The starting design was a nanobody modelled against the pyocin activator protein PrtN from Alteromonadales.

Target sequence: MEKSQLDELTNDIERELYSYIGPLLFGKHLYAALGFSSHDAFRQALSRKTIPVEIFTLPNRRGRFALSREVARWLASERLKPKRIKEEIQT

Starting nanobody: EVQLVESGGGLVQPGRSLTLSCAASGYLAFFDAMGWYRQAPGKQRELVAAIDEVETYYADSVKGRFTISRDNAKNSIYLQMNSLRPEDTALYYCAARRLFVKGVNYWGQGTQVTVSS

Predicted starting complex, target first:
Amino acid sequence: MEKSQLDELTNDIERELYSYIGPLLFGKHLYAALGFSSHDAFRQALSRKTIPVEIFTLPNRRGRFALSREVARWLASERLKPKRIKEEIQT
Amino acid sequence: EVQLVESGGGLVQPGRSLTLSCAASGYLAFFDAMGWYRQAPGKQRELVAAIDEVETYYADSVKGRFTISRDNAKNSIYLQMNSLRPEDTALYYCAARRLFVKGVNYWGQGTQVTVSS
Repeated sequence: MEKSQLDELTNDIERELYSYIGPLLFGKHLYAALGFSSHDAFRQALSRKTIPVEIFTLPNRRGRFALSREVARWLASERLKPKRIKEEIQT
Repeated sequence: EVQLVESGGGLVQPGRSLTLSCAASGYLAFFDAMGWYRQAPGKQRELVAAIDEVETYYADSVKGRFTISRDNAKNSIYLQMNSLRPEDTALYYCAARRLFVKGVNYWGQGTQVTVSS
């Protein structure tokens, strides 16, 4: 049940990322997709190895990359974690 | 970049029903929870109902009368309001929470619900 729900949500998020960005995330789209508010926050997390998906480089390309599907799977897993919803939405 | 648009408000008699809709558009990958708040004149905005991928929440004052639901294909949530009372009169706001950030990050403009004879 949970794995099927995870797959469905992953597919939905990946479709959205594909539609707005593409199969690779980089630059502002990468750190925004991972929930960082700035490039510096992303760089600190990268340095501390706290980023939850594989980050890689490409030959002859500057910067860092991630696969949209891997980011989508991580986002889906975070959205499916049990939480108290009142605490989530109430300030 | 993200917009929430409410609809379905209006003037209805006590005991009647009304359905509110909220359509979300834009870049939604970060959405986690969505919900409905309301604000009556002279009162603070209060959470009425909320929904995420795993559960729902209702304020005690509406439990049993209101039902929140979600249609992921349309990126929309709904509030079915049954057995409406004059004290349900308020401006109803759609709200959304972004992953990893506490509280409401996006608000709609609101839709007025008035329950009066």

Its CDR1 loop lay against the target's helices around L17, Y20 and A32. CDR2 covered target L80 and I85, while CDR3 reached from target W74 to I89. All structures and outcomes here were computed, not measured. Numbering runs sequentially along each chain, without an antibody scheme. Every substitution was in the nanobody, and each candidate was built from and compared with the best design so far, the incumbent.

## Candidate 1

L28S, F30E and L99F came together. L28's backbone had hydrogen-bonded to target E16, F30 had touched target A32, A33 and L75, and L99 had met target E78 and R79. Predicted affinity decreased, and no reliable pose emerged. A charge in F30's nonpolar surroundings may have contributed.

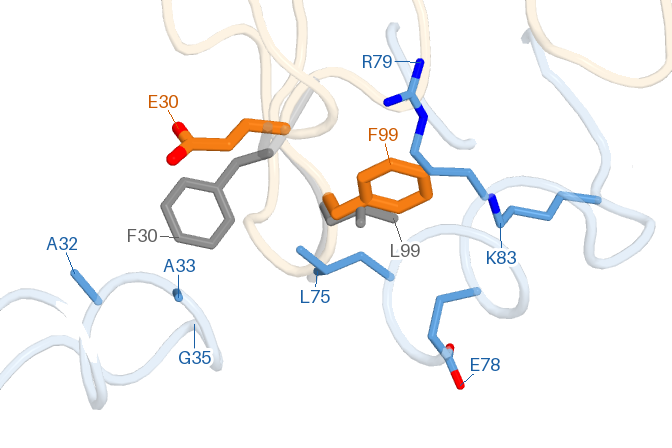
F30E and L99F overlaid on the incumbent's pose near target A32, L75 and R79, with old side chains gray, new ones orange and target residues blue. Only one of the repeated predictions is pictured each time, with dashes for its possible hydrogen bonds; the text follows the consensus of the predictions, so the two can differ.

## Candidate 2

A29Q replaced an alanine that rested on target L17 and bonded through its backbone to target E16. Predicted affinity fell. The nanobody could not be placed confidently; perhaps glutamine needed more room than this spot offered.

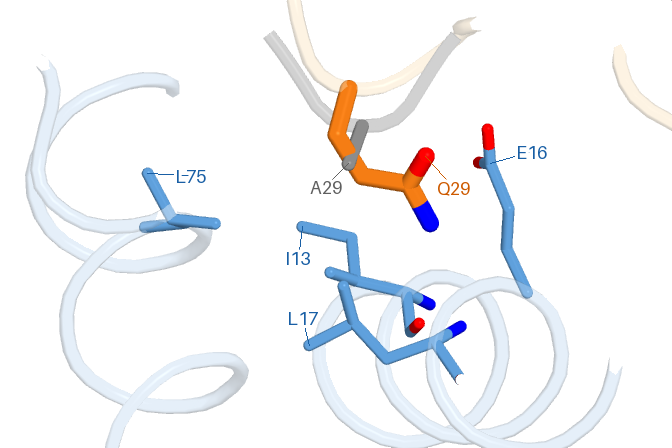
A29Q overlaid on the incumbent's pose near target E16 and L17.

## Candidate 3

Next came E55W, Y57Q and V104W. E55 had hydrogen-bonded to the backbone of target I85, while Y57 and V104 had touched target K86 and I89, respectively. The combination lowered predicted affinity and left the pose uncertain. Two tryptophans may have crowded the interface, though neither was tested alone.

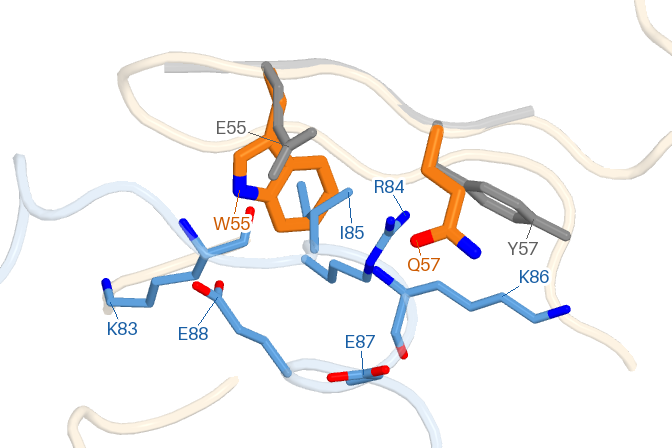
E55W and Y57Q overlaid on the incumbent's pose beside target I85 and K86.

## Candidate 4

R97K changed an arginine that lay against target E88 and I89 and hydrogen-bonded to the former's backbone. Predicted affinity increased, making this the incumbent. Lysine formed a salt bridge with target E88, and nanobody N75 gained a hydrogen bond to target E16. The charge pairing plausibly helped outweigh CDR1's lost contacts with target E16 and L75.

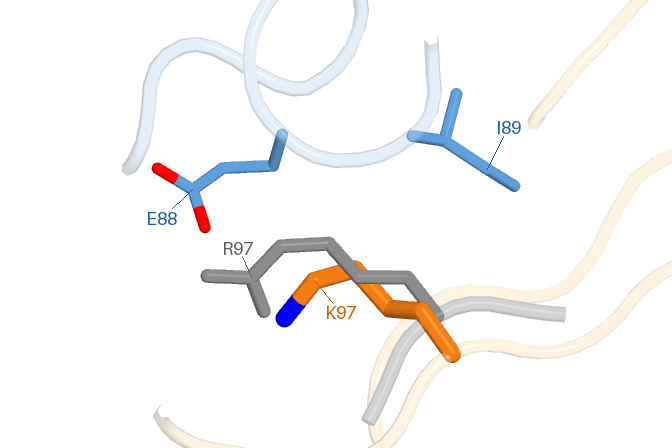
R97K beside target E88 and I89.

## Candidate 5

F31L altered a residue whose backbone hydrogen-bonded to target R79. Predicted affinity was essentially unchanged, so the incumbent stayed. Leucine kept that bond, suggesting that the main chain mattered more here than the ring.

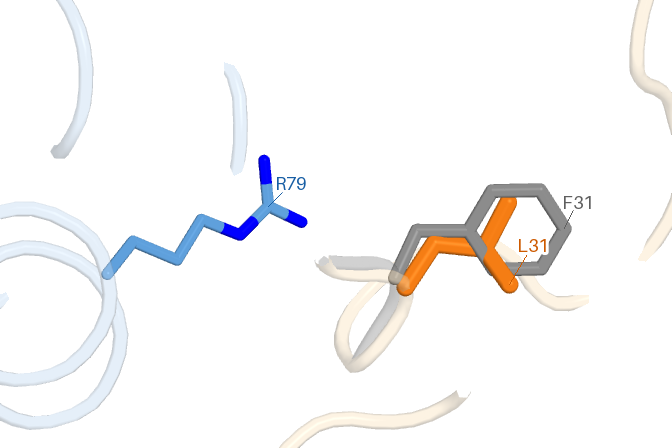
F31L beside target R79.

## Candidate 6

F31L returned alongside Y27F and G35V. In the incumbent, Y27 touched target L17 and Y20, F31 bonded to target R79, and G35 only grazed target I89. Predicted affinity rose, and all three substitutions were carried forward.

F27 additionally reached target H29, V35 settled against target I89, and L31 kept the backbone bond. Nanobody Y57 gained a hydrogen bond to target K86, although nanobody Y37 and A50 lost contacts with target I89. Since F31L alone had been neutral, better nonpolar packing at 27 or 35 seemed likely, but their contributions could not be separated.

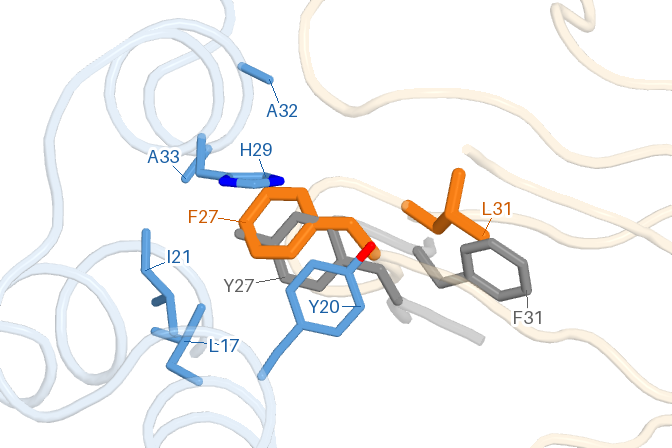
Y27F and F31L with target L17, Y20 and H29.

## Candidate 7

F30I exchanged a ring resting on target A32 for a smaller, branched side chain. This raised predicted affinity and gave a new incumbent. Isoleucine touched the same alanine, while nanobody L99 lost contact with target E78, so the contacts did not explain the gain.

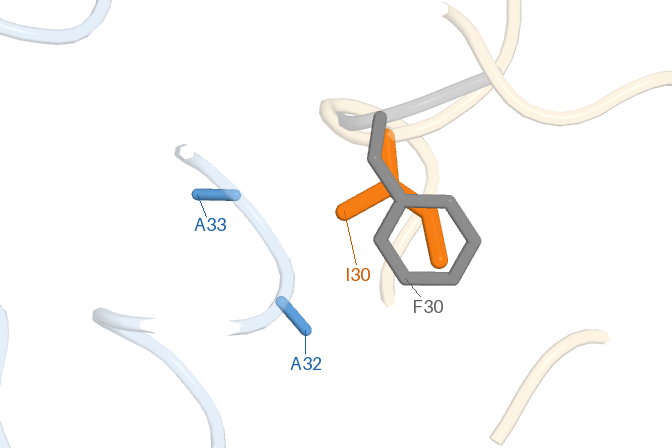
F30I beside target A32 and A33.

## Candidate 8

V54P, K97L and K102I were combined. V54 had touched target L80, K97 had paired with target E88, and K102 had skimmed target E87, E88 and Q90. Predicted affinity decreased sharply, with no dependable pose. Leucine could not form the salt bridge, a plausible cost, though proline might also have distorted CDR2.

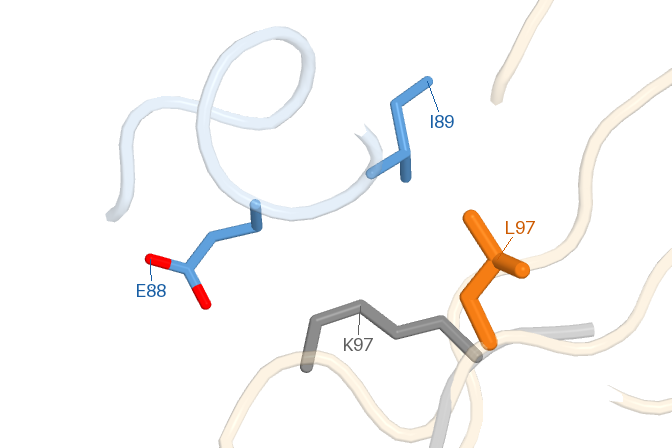
K97L overlaid on the incumbent's pose near target E88 and I89.

## Candidate 9

F27L replaced the ring spanning target L17, Y20 and H29. The result was a decrease in predicted affinity. Of those target residues, leucine retained only Y20. It probably lacked the reach to cover the patch, and added contacts from nanobody L99 did not compensate.

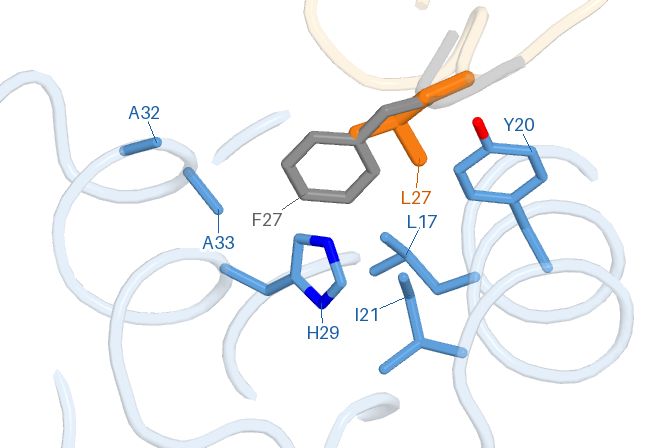
F27L among target L17, Y20 and H29.

## Candidate 10

L99F, now alone, enlarged a side chain lying against target R79. Predicted affinity went down. Yet phenylalanine added target L75 and E78 to its contacts, and nanobody D52 gained a salt bridge with target K83. These additions left the loss unexplained: more contacts did not guarantee a better prediction.

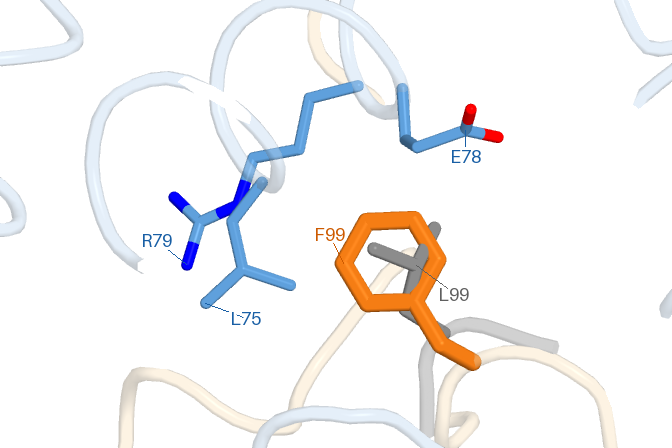
L99F beside target L75, E78 and R79.

## Candidate 11

This candidate carried F27Y, A33P and E53S. F27 had covered target L17, Y20 and H29, and nanobody A33 had touched target I85. E53 had met target L9 and formed a salt bridge with target R79. Predicted affinity dropped steeply.

The nanobody shifted, with Y27 hydrogen-bonding to target E16, P33 touching target I85 and I89, and S53 scarcely reaching target L9. The salt bridges to target R79 and K83 both disappeared. Their loss probably mattered, although no single substitution could be blamed.

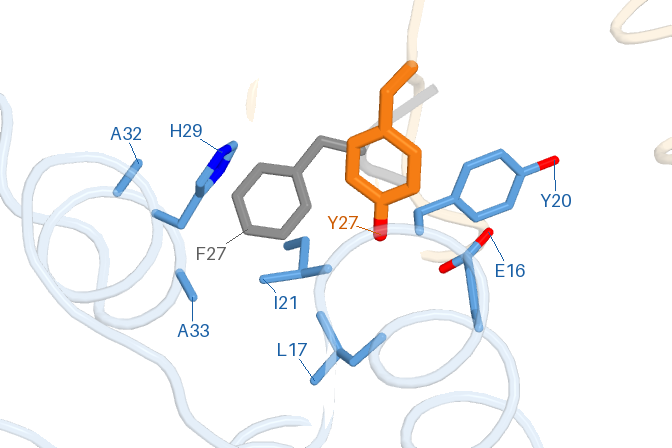
F27Y near target E16, L17 and Y20.

## Candidate 12

A29V, A33D and E55N followed. A29 had touched target L17 and bonded through its backbone to target R79. Nanobody A33 and E55 had both rested on target I85, with E55 also bonding to its backbone. There was a large decrease in predicted affinity, and no trustworthy pose. Crowding at 29, a charge beside the target's isoleucine, or a disturbed hydrogen bond could each have contributed.

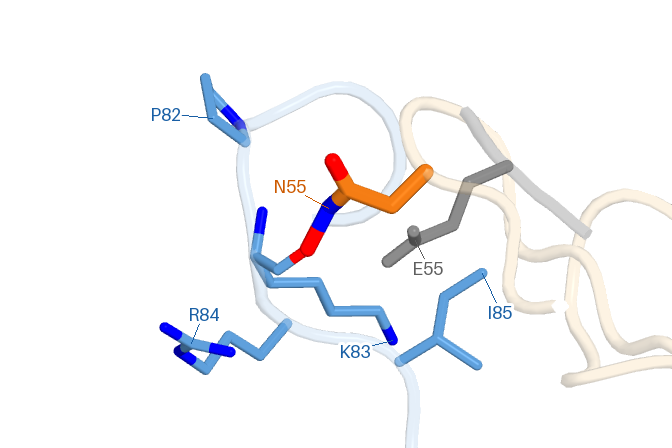
E55N near target K83, R84 and I85.

## Candidate 13

Y57Q by itself replaced a tyrosine that leaned on and hydrogen-bonded to target K86. Predicted affinity held about level, and tyrosine was retained. Glutamine lost the bond but touched both target I85 and K86, possibly an even trade. This hinted that the tryptophans had been the trouble in candidate 3, albeit in a different background.

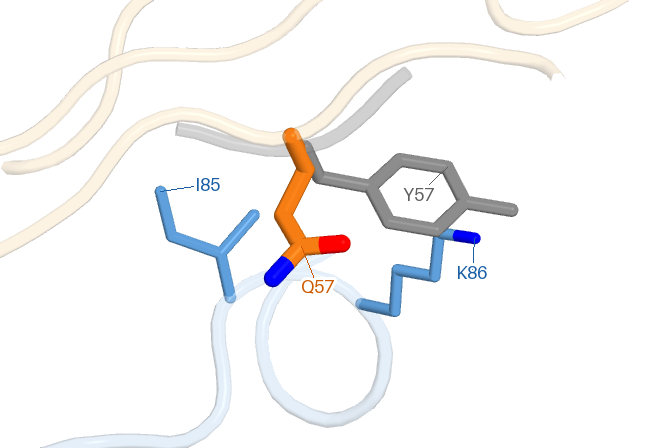
Y57Q beside target I85 and K86.

## Candidate 14

D52Q removed the charge from a residue touching target I85. Little changed in predicted affinity, and the incumbent stood. Glutamine kept that contact and added a hydrogen bond to the backbone of target R79, so the negative charge appeared replaceable.

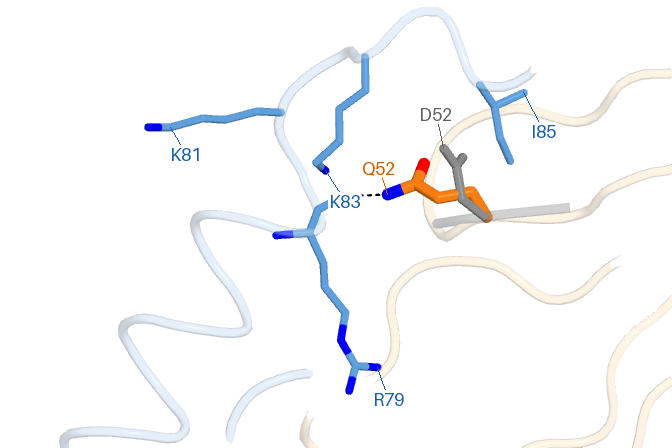
D52Q near target R79, K83 and I85.

## Candidate 15

F27S put a small polar residue where the ring had met target L17, Y20 and H29. Predicted affinity fell by a wide margin. Serine made only glancing contact with target E16 and Y20. Together with leucine's milder loss, this suggested that the patch rewarded broad nonpolar coverage.

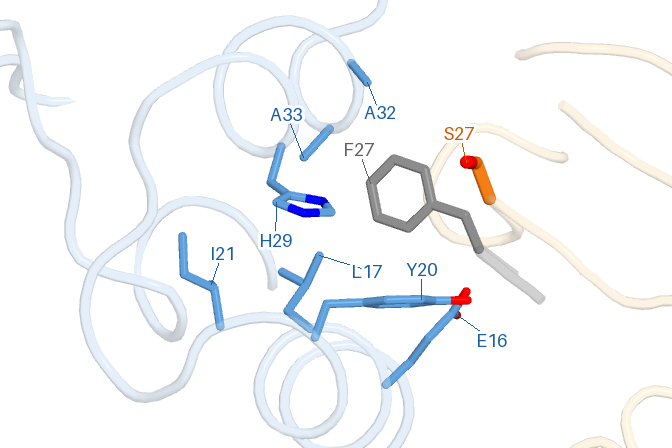
F27S with target E16, L17, Y20 and H29.

## Candidate 16

A29I enlarged the alanine that sat against target L17 and shared a backbone hydrogen bond with target R79. Predicted affinity decreased greatly, and the pose was unresolved. Polar glutamine and nonpolar isoleucine had each fared poorly here, as had valine in combination, pointing to size as the likely constraint.

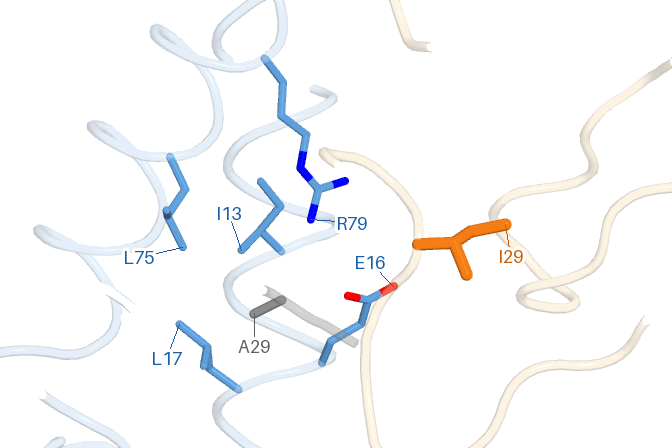
A29I overlaid on the incumbent's pose near target I13, L17 and R79.

## What the predictions favored

The best design was candidate 7, carrying Y27F, F30I, F31L, G35V and R97K. Its predicted affinity was far above the start's, and its interface was modelled with moderate confidence.

Final nanobody: EVQLVESGGGLVQPGRSLTLSCAASGFLAILDAMVWYRQAPGKQRELVAAIDEVETYYADSVKGRFTISRDNAKNSIYLQMNSLRPEDTALYYCAAKRLFVKGVNYWGQGTQVTVSS

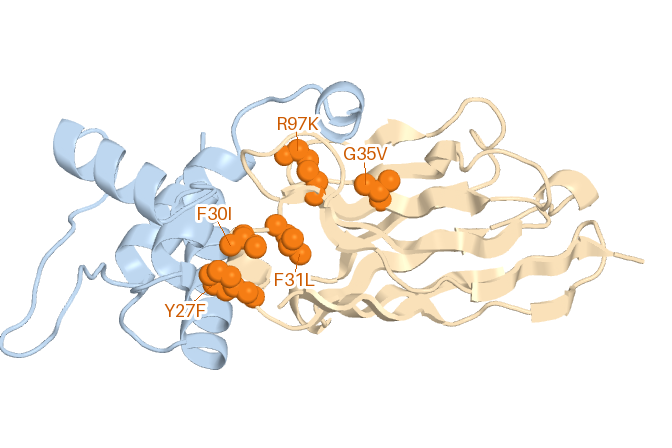
The final complex, with the target pale blue, the nanobody pale orange and side chains differing from the start as orange spheres.

In CDR1, the predictions favored phenylalanine at 27 across target L17, Y20 and H29, a small alanine at 29, and isoleucine over phenylalanine at 30. Around target I85 and I89, the best design placed nonpolar side chains at 33, 35, 47 and 50, though none was tested alone.

Among charged positions, lysine was favored over arginine at 97, opposite target E88. Acidic residues at 32 and 53, facing target K83 and R79, seemed worth keeping on less direct evidence. Nanobody positions 31, 52 and 57 each tolerated the one alternative tried.

The clearest things to avoid in the binder were bulk at 29, loss of the ring at 27, and phenylalanine in place of leucine at 99. The predictions also disfavored combinations that removed salt bridges or set acidic side chains against the target's nonpolar patches.